# A minibinder on the strand and helix of LAMTOR5

The binder covers a surface where a β-strand of the target lies beside an α-helix and the loop that links them. The strand offers backbone hydrogen bonds, the helix is largely nonpolar, and the loop mixes greasy and acidic side chains. The target is late endosomal/lysosomal adaptor and MAPK and MTOR activator 5 (LAMTOR5) from Digenea.

Target sequence: MFLIPSQPSYTETVIYMEKMLEDHLSSLQSQPGVTAVQCIDLDGLCLASKGPTNELSCGLLSSVYKHAQNVEDVDDFPVVVIEQDSSSVLLCRSDEVLTAIHKSKA

Starting binder, 69 residues: GYIDITIRFIFKKGRYAEYELEYDDEKNEFKLEVNYDDGDEVLVEDLKDDDDEDIEKMIKAAVILFSLQ

Structure prediction before any mutation:
């Protein structure tokens, strides 16, 4: 028998939110060509990740997005796609969190 | 050799900007072409102006990111 608390505690709420983020990242990683996904705060802290990534990638990606947003001086949050021959990274911002989606072009 | 990186900005209403970078890691030189959705083109070489600081930092971070791959 599964019982759901009527008023979840702070700890239970945090665990539930972490599970939702993990499920979201897993769903993104399952899409064709996607090799890794990351959630990054605007200061470069890696909040969550799935798949192989370099340990410095969260800081570098946040720096790319920060300066990209300043370069074009627009009010909205652009989607930034960084491409090389064999791979690409898509960066999008929602509130104060960046989502990075790494894809292989093979 | 050369490292080719494209950075594309996608804005609302189908607007975009595309930064095409060729970086020569042997000479530490780069050539940047910026293309906009309306056909405007801007060529940039060897950024040295404080007004271009964000472009330089964006490019350097992207080069390092892909050099680690």

All structures and binding effects described here are predicted by computation; none is measured. At the start, the binder's first strand pairs with target Val79, Val81 and Glu83, and its helix lies along the target's helix. Each trial alters the best design so far, called the baseline.

## Trial 1: A62Y

A62Y scores far below the baseline. Ala62, in the binder's helix, only grazes target Val64 and Ile82. Tyrosine reaches target Leu61 and Ile82, but binder Tyr19 loses its hydrogen bond to target Glu72. The ring is probably too bulky for this space, despite the contacts it adds.

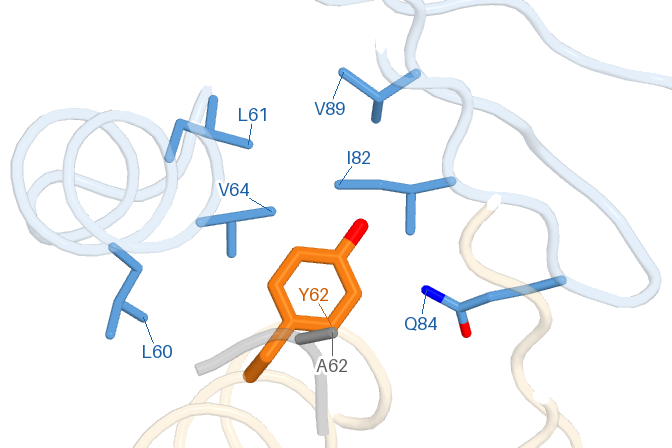
A62Y near target Leu61, Val64 and Ile82, with the old side chain gray, the new one orange and target residues blue. The close-ups each come from a single predicted structure, whose polar contacts are dashed; the text follows the consensus of the predictions, so the two can differ.

## Trial 2: R8S + F11Y + I64E

R8S + F11Y + I64E scores level with the baseline and is not kept. On the binder's first strand, Ser8 gives up the salt bridge to target Glu83 but retains the backbone bond to Val81, and Tyr11 adds contact with target Asp76. Binder Glu64 still rests on target Leu60. The salt bridge looks dispensable, though opposing effects could cancel.

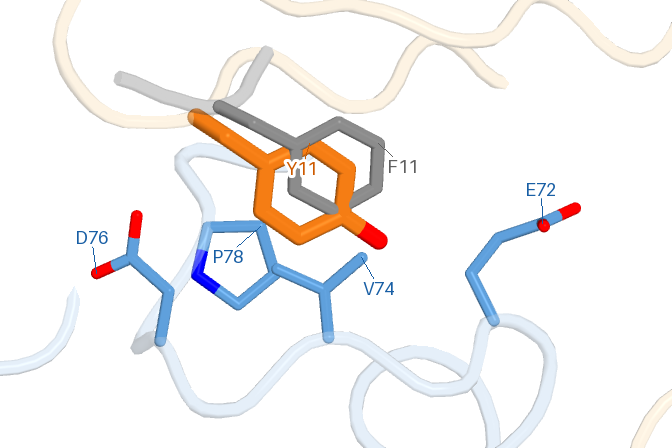
F11Y beside target Glu72, Val74, Asp76 and Pro78.

## Trial 3: K12H + K57A + L68F

With K12H + K57A + L68F, the design scores below the baseline. Binder His12 gains a hydrogen bond to target Asp76, while helix positions 57 and 68 keep their partners, target His67 and the Asn54–Leu56 stretch. Binder Ile10 stops touching target Val79. No single change can be blamed.

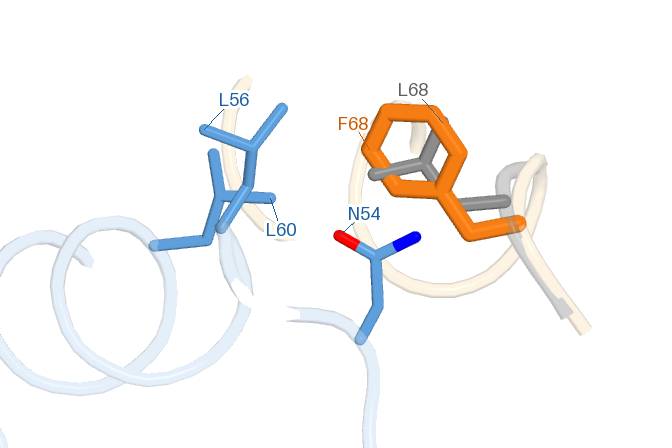
L68F beside target Asn54, Leu56 and Leu60.

## Trial 4: Y19W + I64P + F66W

Y19W + I64P + F66W scores far below the baseline. No reliable binding arrangement emerges. In the baseline, binder Tyr19 meets target Val71 and Glu72, binder Ile64 meets Leu60, and binder Phe66 meets Ile82 and Gln84. Proline may disrupt the helix, and either tryptophan may crowd its site.

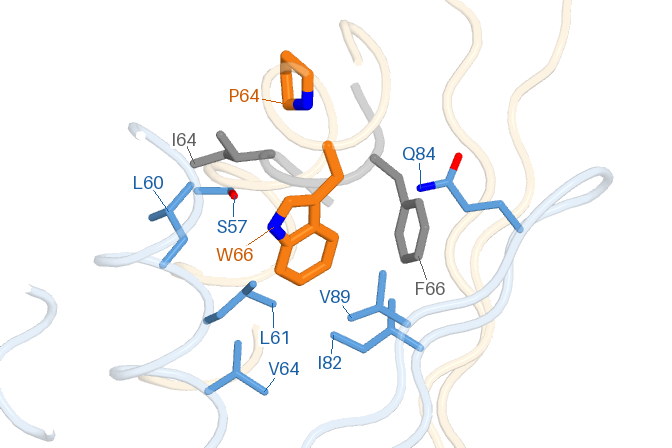
F66W and I64P with target Leu60, Leu61, Ile82 and Gln84.

## Trial 5: I5V

The small trim I5V scores below the baseline. Both side chains, on the binder's first strand, only brush target Ile82 and Glu83, so direct contacts explain little. The missing methyl group may matter to the binder's own core.

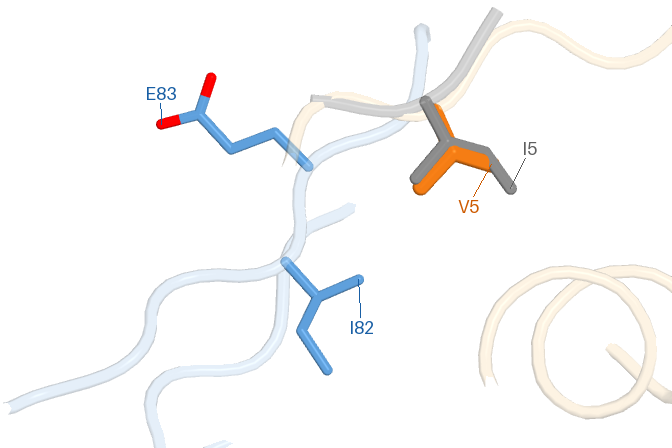
I5V near target Ile82 and Glu83.

## Trial 6: T6I

T6I scores about even with the baseline and is set aside. Binder position 6 bonds to target Glu83 through its backbone, before and after. Both residues are β-branched and suit a strand, which may explain the indifference.

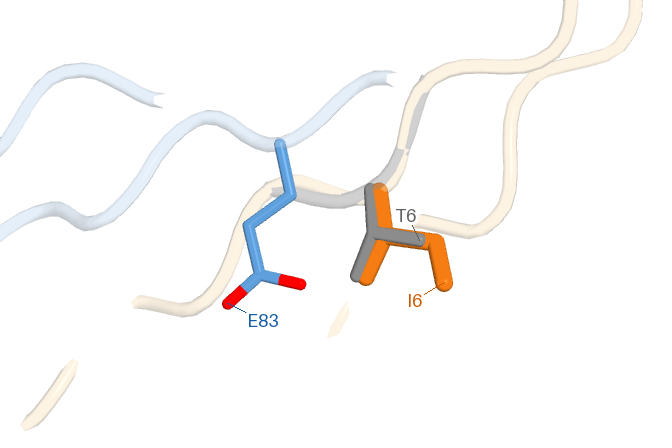
T6I opposite target Glu83.

## Trial 7: D4Q + F11K + L65S

D4Q + F11K + L65S scores neither above nor below the baseline, which stays. Binder Gln4 removes a like charge near target Asp85, Lys11 trades loop packing for a salt bridge to target Glu72, and Ser65 retains only target Leu60. The strand pairing slides: binder positions 4 and 6 now bond to target Glu83 and Val81, replacing 6 and 8. A similar score can conceal a different pose.

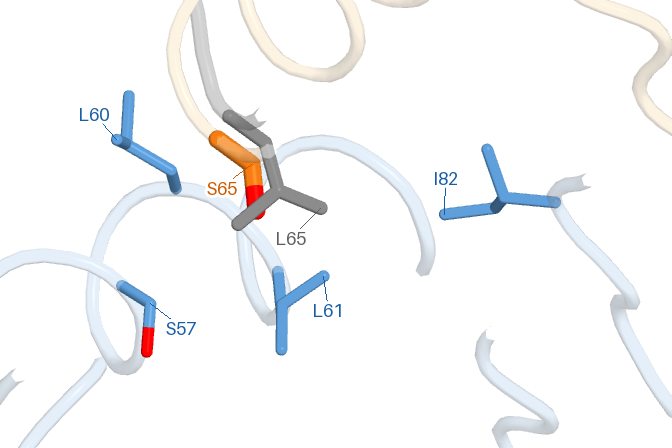
L65S near target Ser57, Leu60 and Leu61.

## Trial 8: A17T

A17T scores below the baseline. Ala17, on the binder's second strand, scarcely reaches target Glu72. Threonine hydrogen-bonds to it, but binder Tyr19 loses its packing against target Val71 and Glu72. The new bond may not repay the cost of taking polar groups out of water.

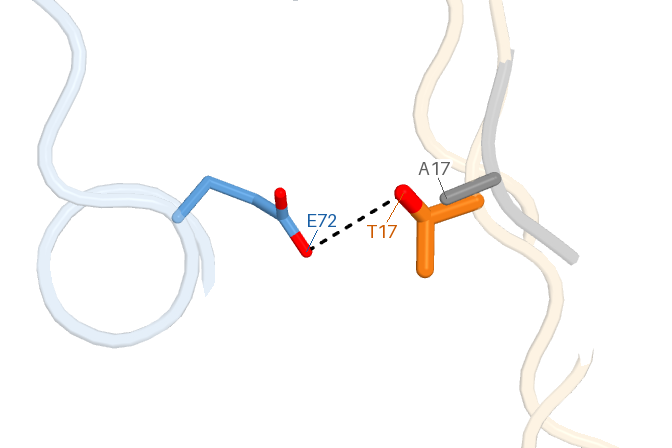
A17T beside target Glu72.

## Trial 9: D54Y

After D54Y, the binder scores below the baseline. Asp54, in its helix, hydrogen-bonds to target His67 and Asn70. Tyrosine lies against Asn70 and Val71 but makes neither bond, suggesting that a short polar group suits this spot better.

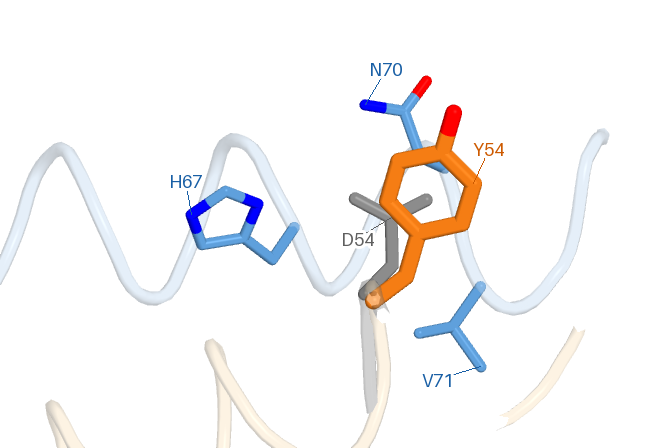
D54Y with target His67, Asn70 and Val71.

## Trial 10: I5K + F9R + M58S

I5K + F9R + M58S scores far below the baseline. The complex cannot be modelled with confidence. In the baseline, binder Phe9 and Met58 both cover target Ala68, and Phe9 also meets Glu72. Replacing three hydrophobic residues with charged or polar ones plausibly damages both interface and fold.

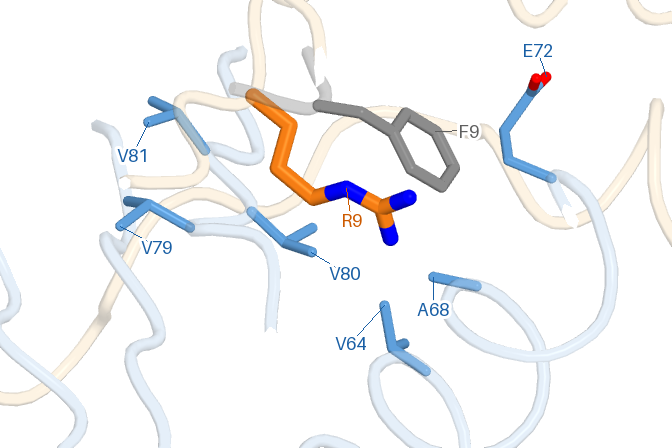
F9R, laid onto the earlier design's pose, near target Val64, Ala68, Glu72 and Val80.

## Trial 11: K12Y

K12Y scores below the baseline. Lys12, on the binder's first strand, hardly touches target Asp76, whereas tyrosine presses against it. Meanwhile, binder Ile10 loses contact with target Val79, and Tyr19 its packing on Glu72. An aromatic ring seems to gain little against this acidic residue.

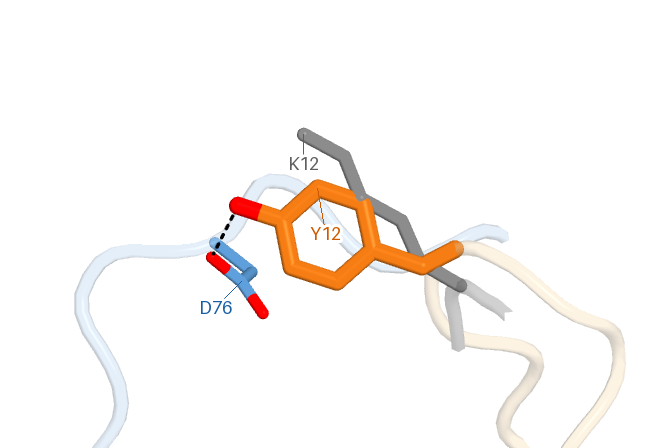
K12Y beside target Asp76.

## Trial 12: T6I + D54Y + K57E

The combination T6I + D54Y + K57E scores far below the baseline. Its placement on the target is uncertain. T6I was neutral alone and D54Y unfavorable. Changing binder Asp54 and Lys57 together alters two partners of target His67, which may compound the harm.

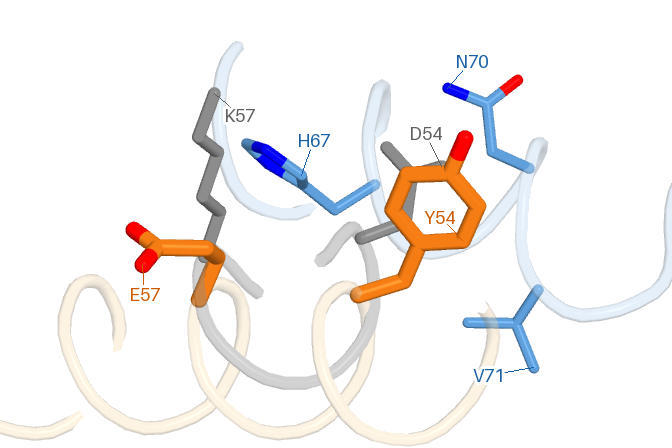
D54Y and K57E with target His67, Asn70 and Val71.

## Trial 13: T6I + R8S + A17I

T6I + R8S + A17I scores above the baseline and replaces it. Binder Ile6 and Ser8 preserve the backbone bonds to target Glu83 and Val81, without the salt bridge. Binder Ile17 now packs against target Val71 and Glu72, and Phe9 shifts from Glu72 toward His67 and Val71.

Nonpolar bulk at position 17 may succeed where threonine's hydroxyl did not. The other two changes appeared in neutral trials, but A17I is never tested alone, so the gain belongs to the trio.

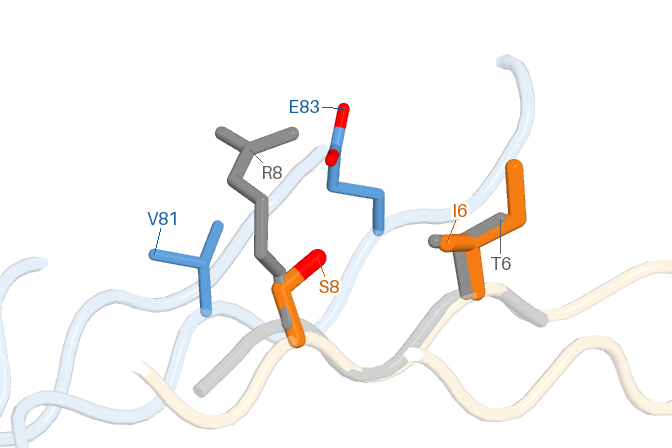
R8S and T6I opposite target Val81 and Glu83.

## Trial 14: F11Y

F11Y alone scores below the new baseline. Binder Phe11 touches target Val71, Glu72, Val74, Asp76 and Pro78. Tyrosine loses the first two, and binder Tyr19 loses its hydrogen bond to target His67. The hydroxyl probably displaces the ring, a cost that other changes or the earlier setting may have hidden in trial 2.

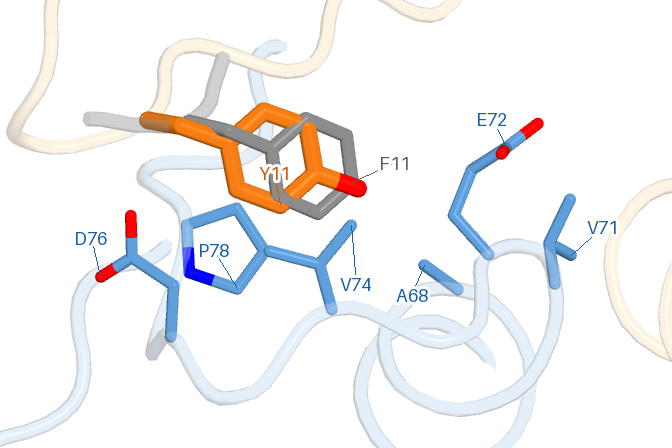
F11Y among target Val71, Glu72, Val74, Asp76 and Pro78.

## Trial 15: F11Y + I55V + F66M

F11Y + I55V + F66M scores below the baseline. Binder Tyr11 again misses target Val71 and Glu72. In the binder's helix, position 55 moves from target His67 to Val71, and Met66 keeps target Ile82 and Gln84 but not Glu83. F11Y could account for the drop, leaving the other effects unresolved.

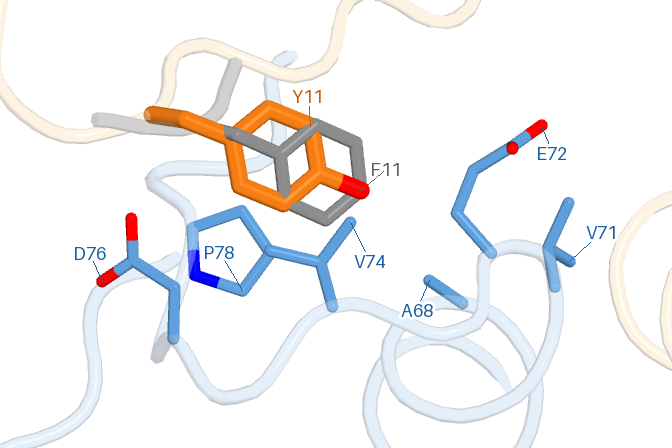
F11Y with target Ala68, Val71, Glu72, Val74 and Pro78.

## Trial 16: I6K + K12R + Q69T

I6K + K12R + Q69T scores far below the baseline. Binder Lys6 adds packing with target Glu83, and Arg12 a salt bridge to target Asp76. However, the binder's last residue loses its hydrogen bond to target Ser87, and Phe9 and Phe11 shed contacts. Matching the target's charges evidently fails to offset the losses, whose source is unclear.

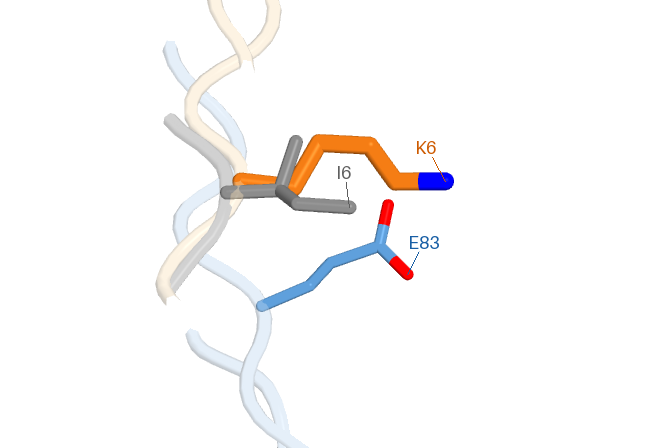
I6K opposite target Glu83.

## Trial 17: K57N

K57N scores on a par with the baseline and is not adopted. Binder Lys57 now only skims target Ser63, and asparagine makes no lasting contact. This helix position appears peripheral in the current pose.

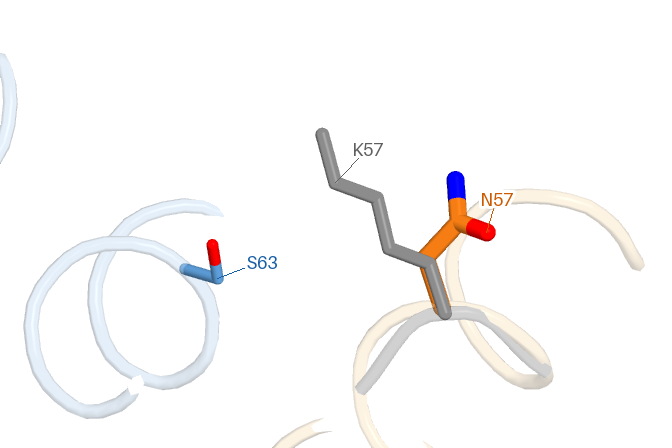
K57N near target Ser63.

## Trial 18: F66M

On its own, F66M scores above the baseline and is kept. Binder Met66 holds target Ile82 and Gln84 while releasing Glu83. Nearby, binder Leu65 gains contact with target Leu60, and Gln69 switches its hydrogen bond from target Ser87 to His102. A slimmer, flexible side chain probably lets the helix end settle better, a benefit apparently outweighed in trial 15.

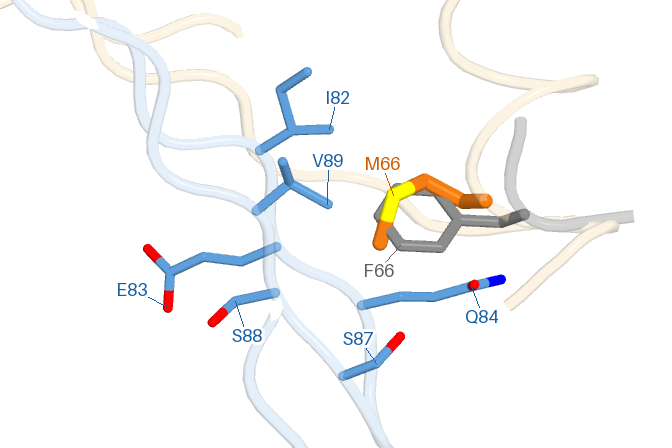
F66M among target Ile82, Glu83, Gln84 and Ser87.

## The resulting design

The best design carries T6I + R8S + A17I + F66M. It scores far above the start, with a confidently predicted interface.

Final sequence: GYIDIIISFIFKKGRYIEYELEYDDEKNEFKLEVNYDDGDEVLVEDLKDDDDEDIEKMIKAAVILMSLQ

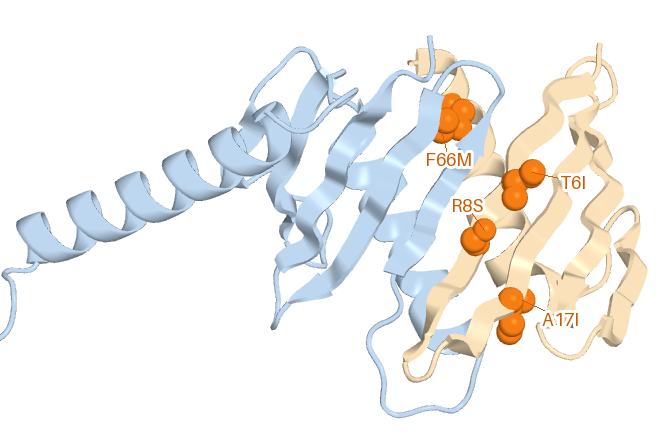
The final complex, with the target pale blue, the binder pale orange and the changed side chains as orange spheres.

## What this target wants

The predictions favor a binder strand whose positions 6, 8 and 10 make backbone bonds to target Glu83, Val81 and Val79. A salt bridge to Glu83 appears unnecessary.

Hydrophobic side chains carry most of the rest. Binder Phe9 covers target Ala68, Val71 and Val80, Phe11 fits the loop from Glu72 to Pro78, and Ile17 sits beside Val71. On the binder's helix, Met58 meets target Val64 and His67, Leu65 meets Leu60 and Leu61, and methionine is preferred to phenylalanine at 66, against Ile82 and Gln84.

The predictions disfavor tyrosine at binder positions 11, 12, 54 and especially 62, as well as valine at 5 and threonine at 17. Combinations that put proline in the helix or strip out several hydrophobic residues also fare badly. Added hydrogen bonds or salt bridges to the target's acidic loop bring no predicted gain in these trials; well-fitted nonpolar packing looks the better route.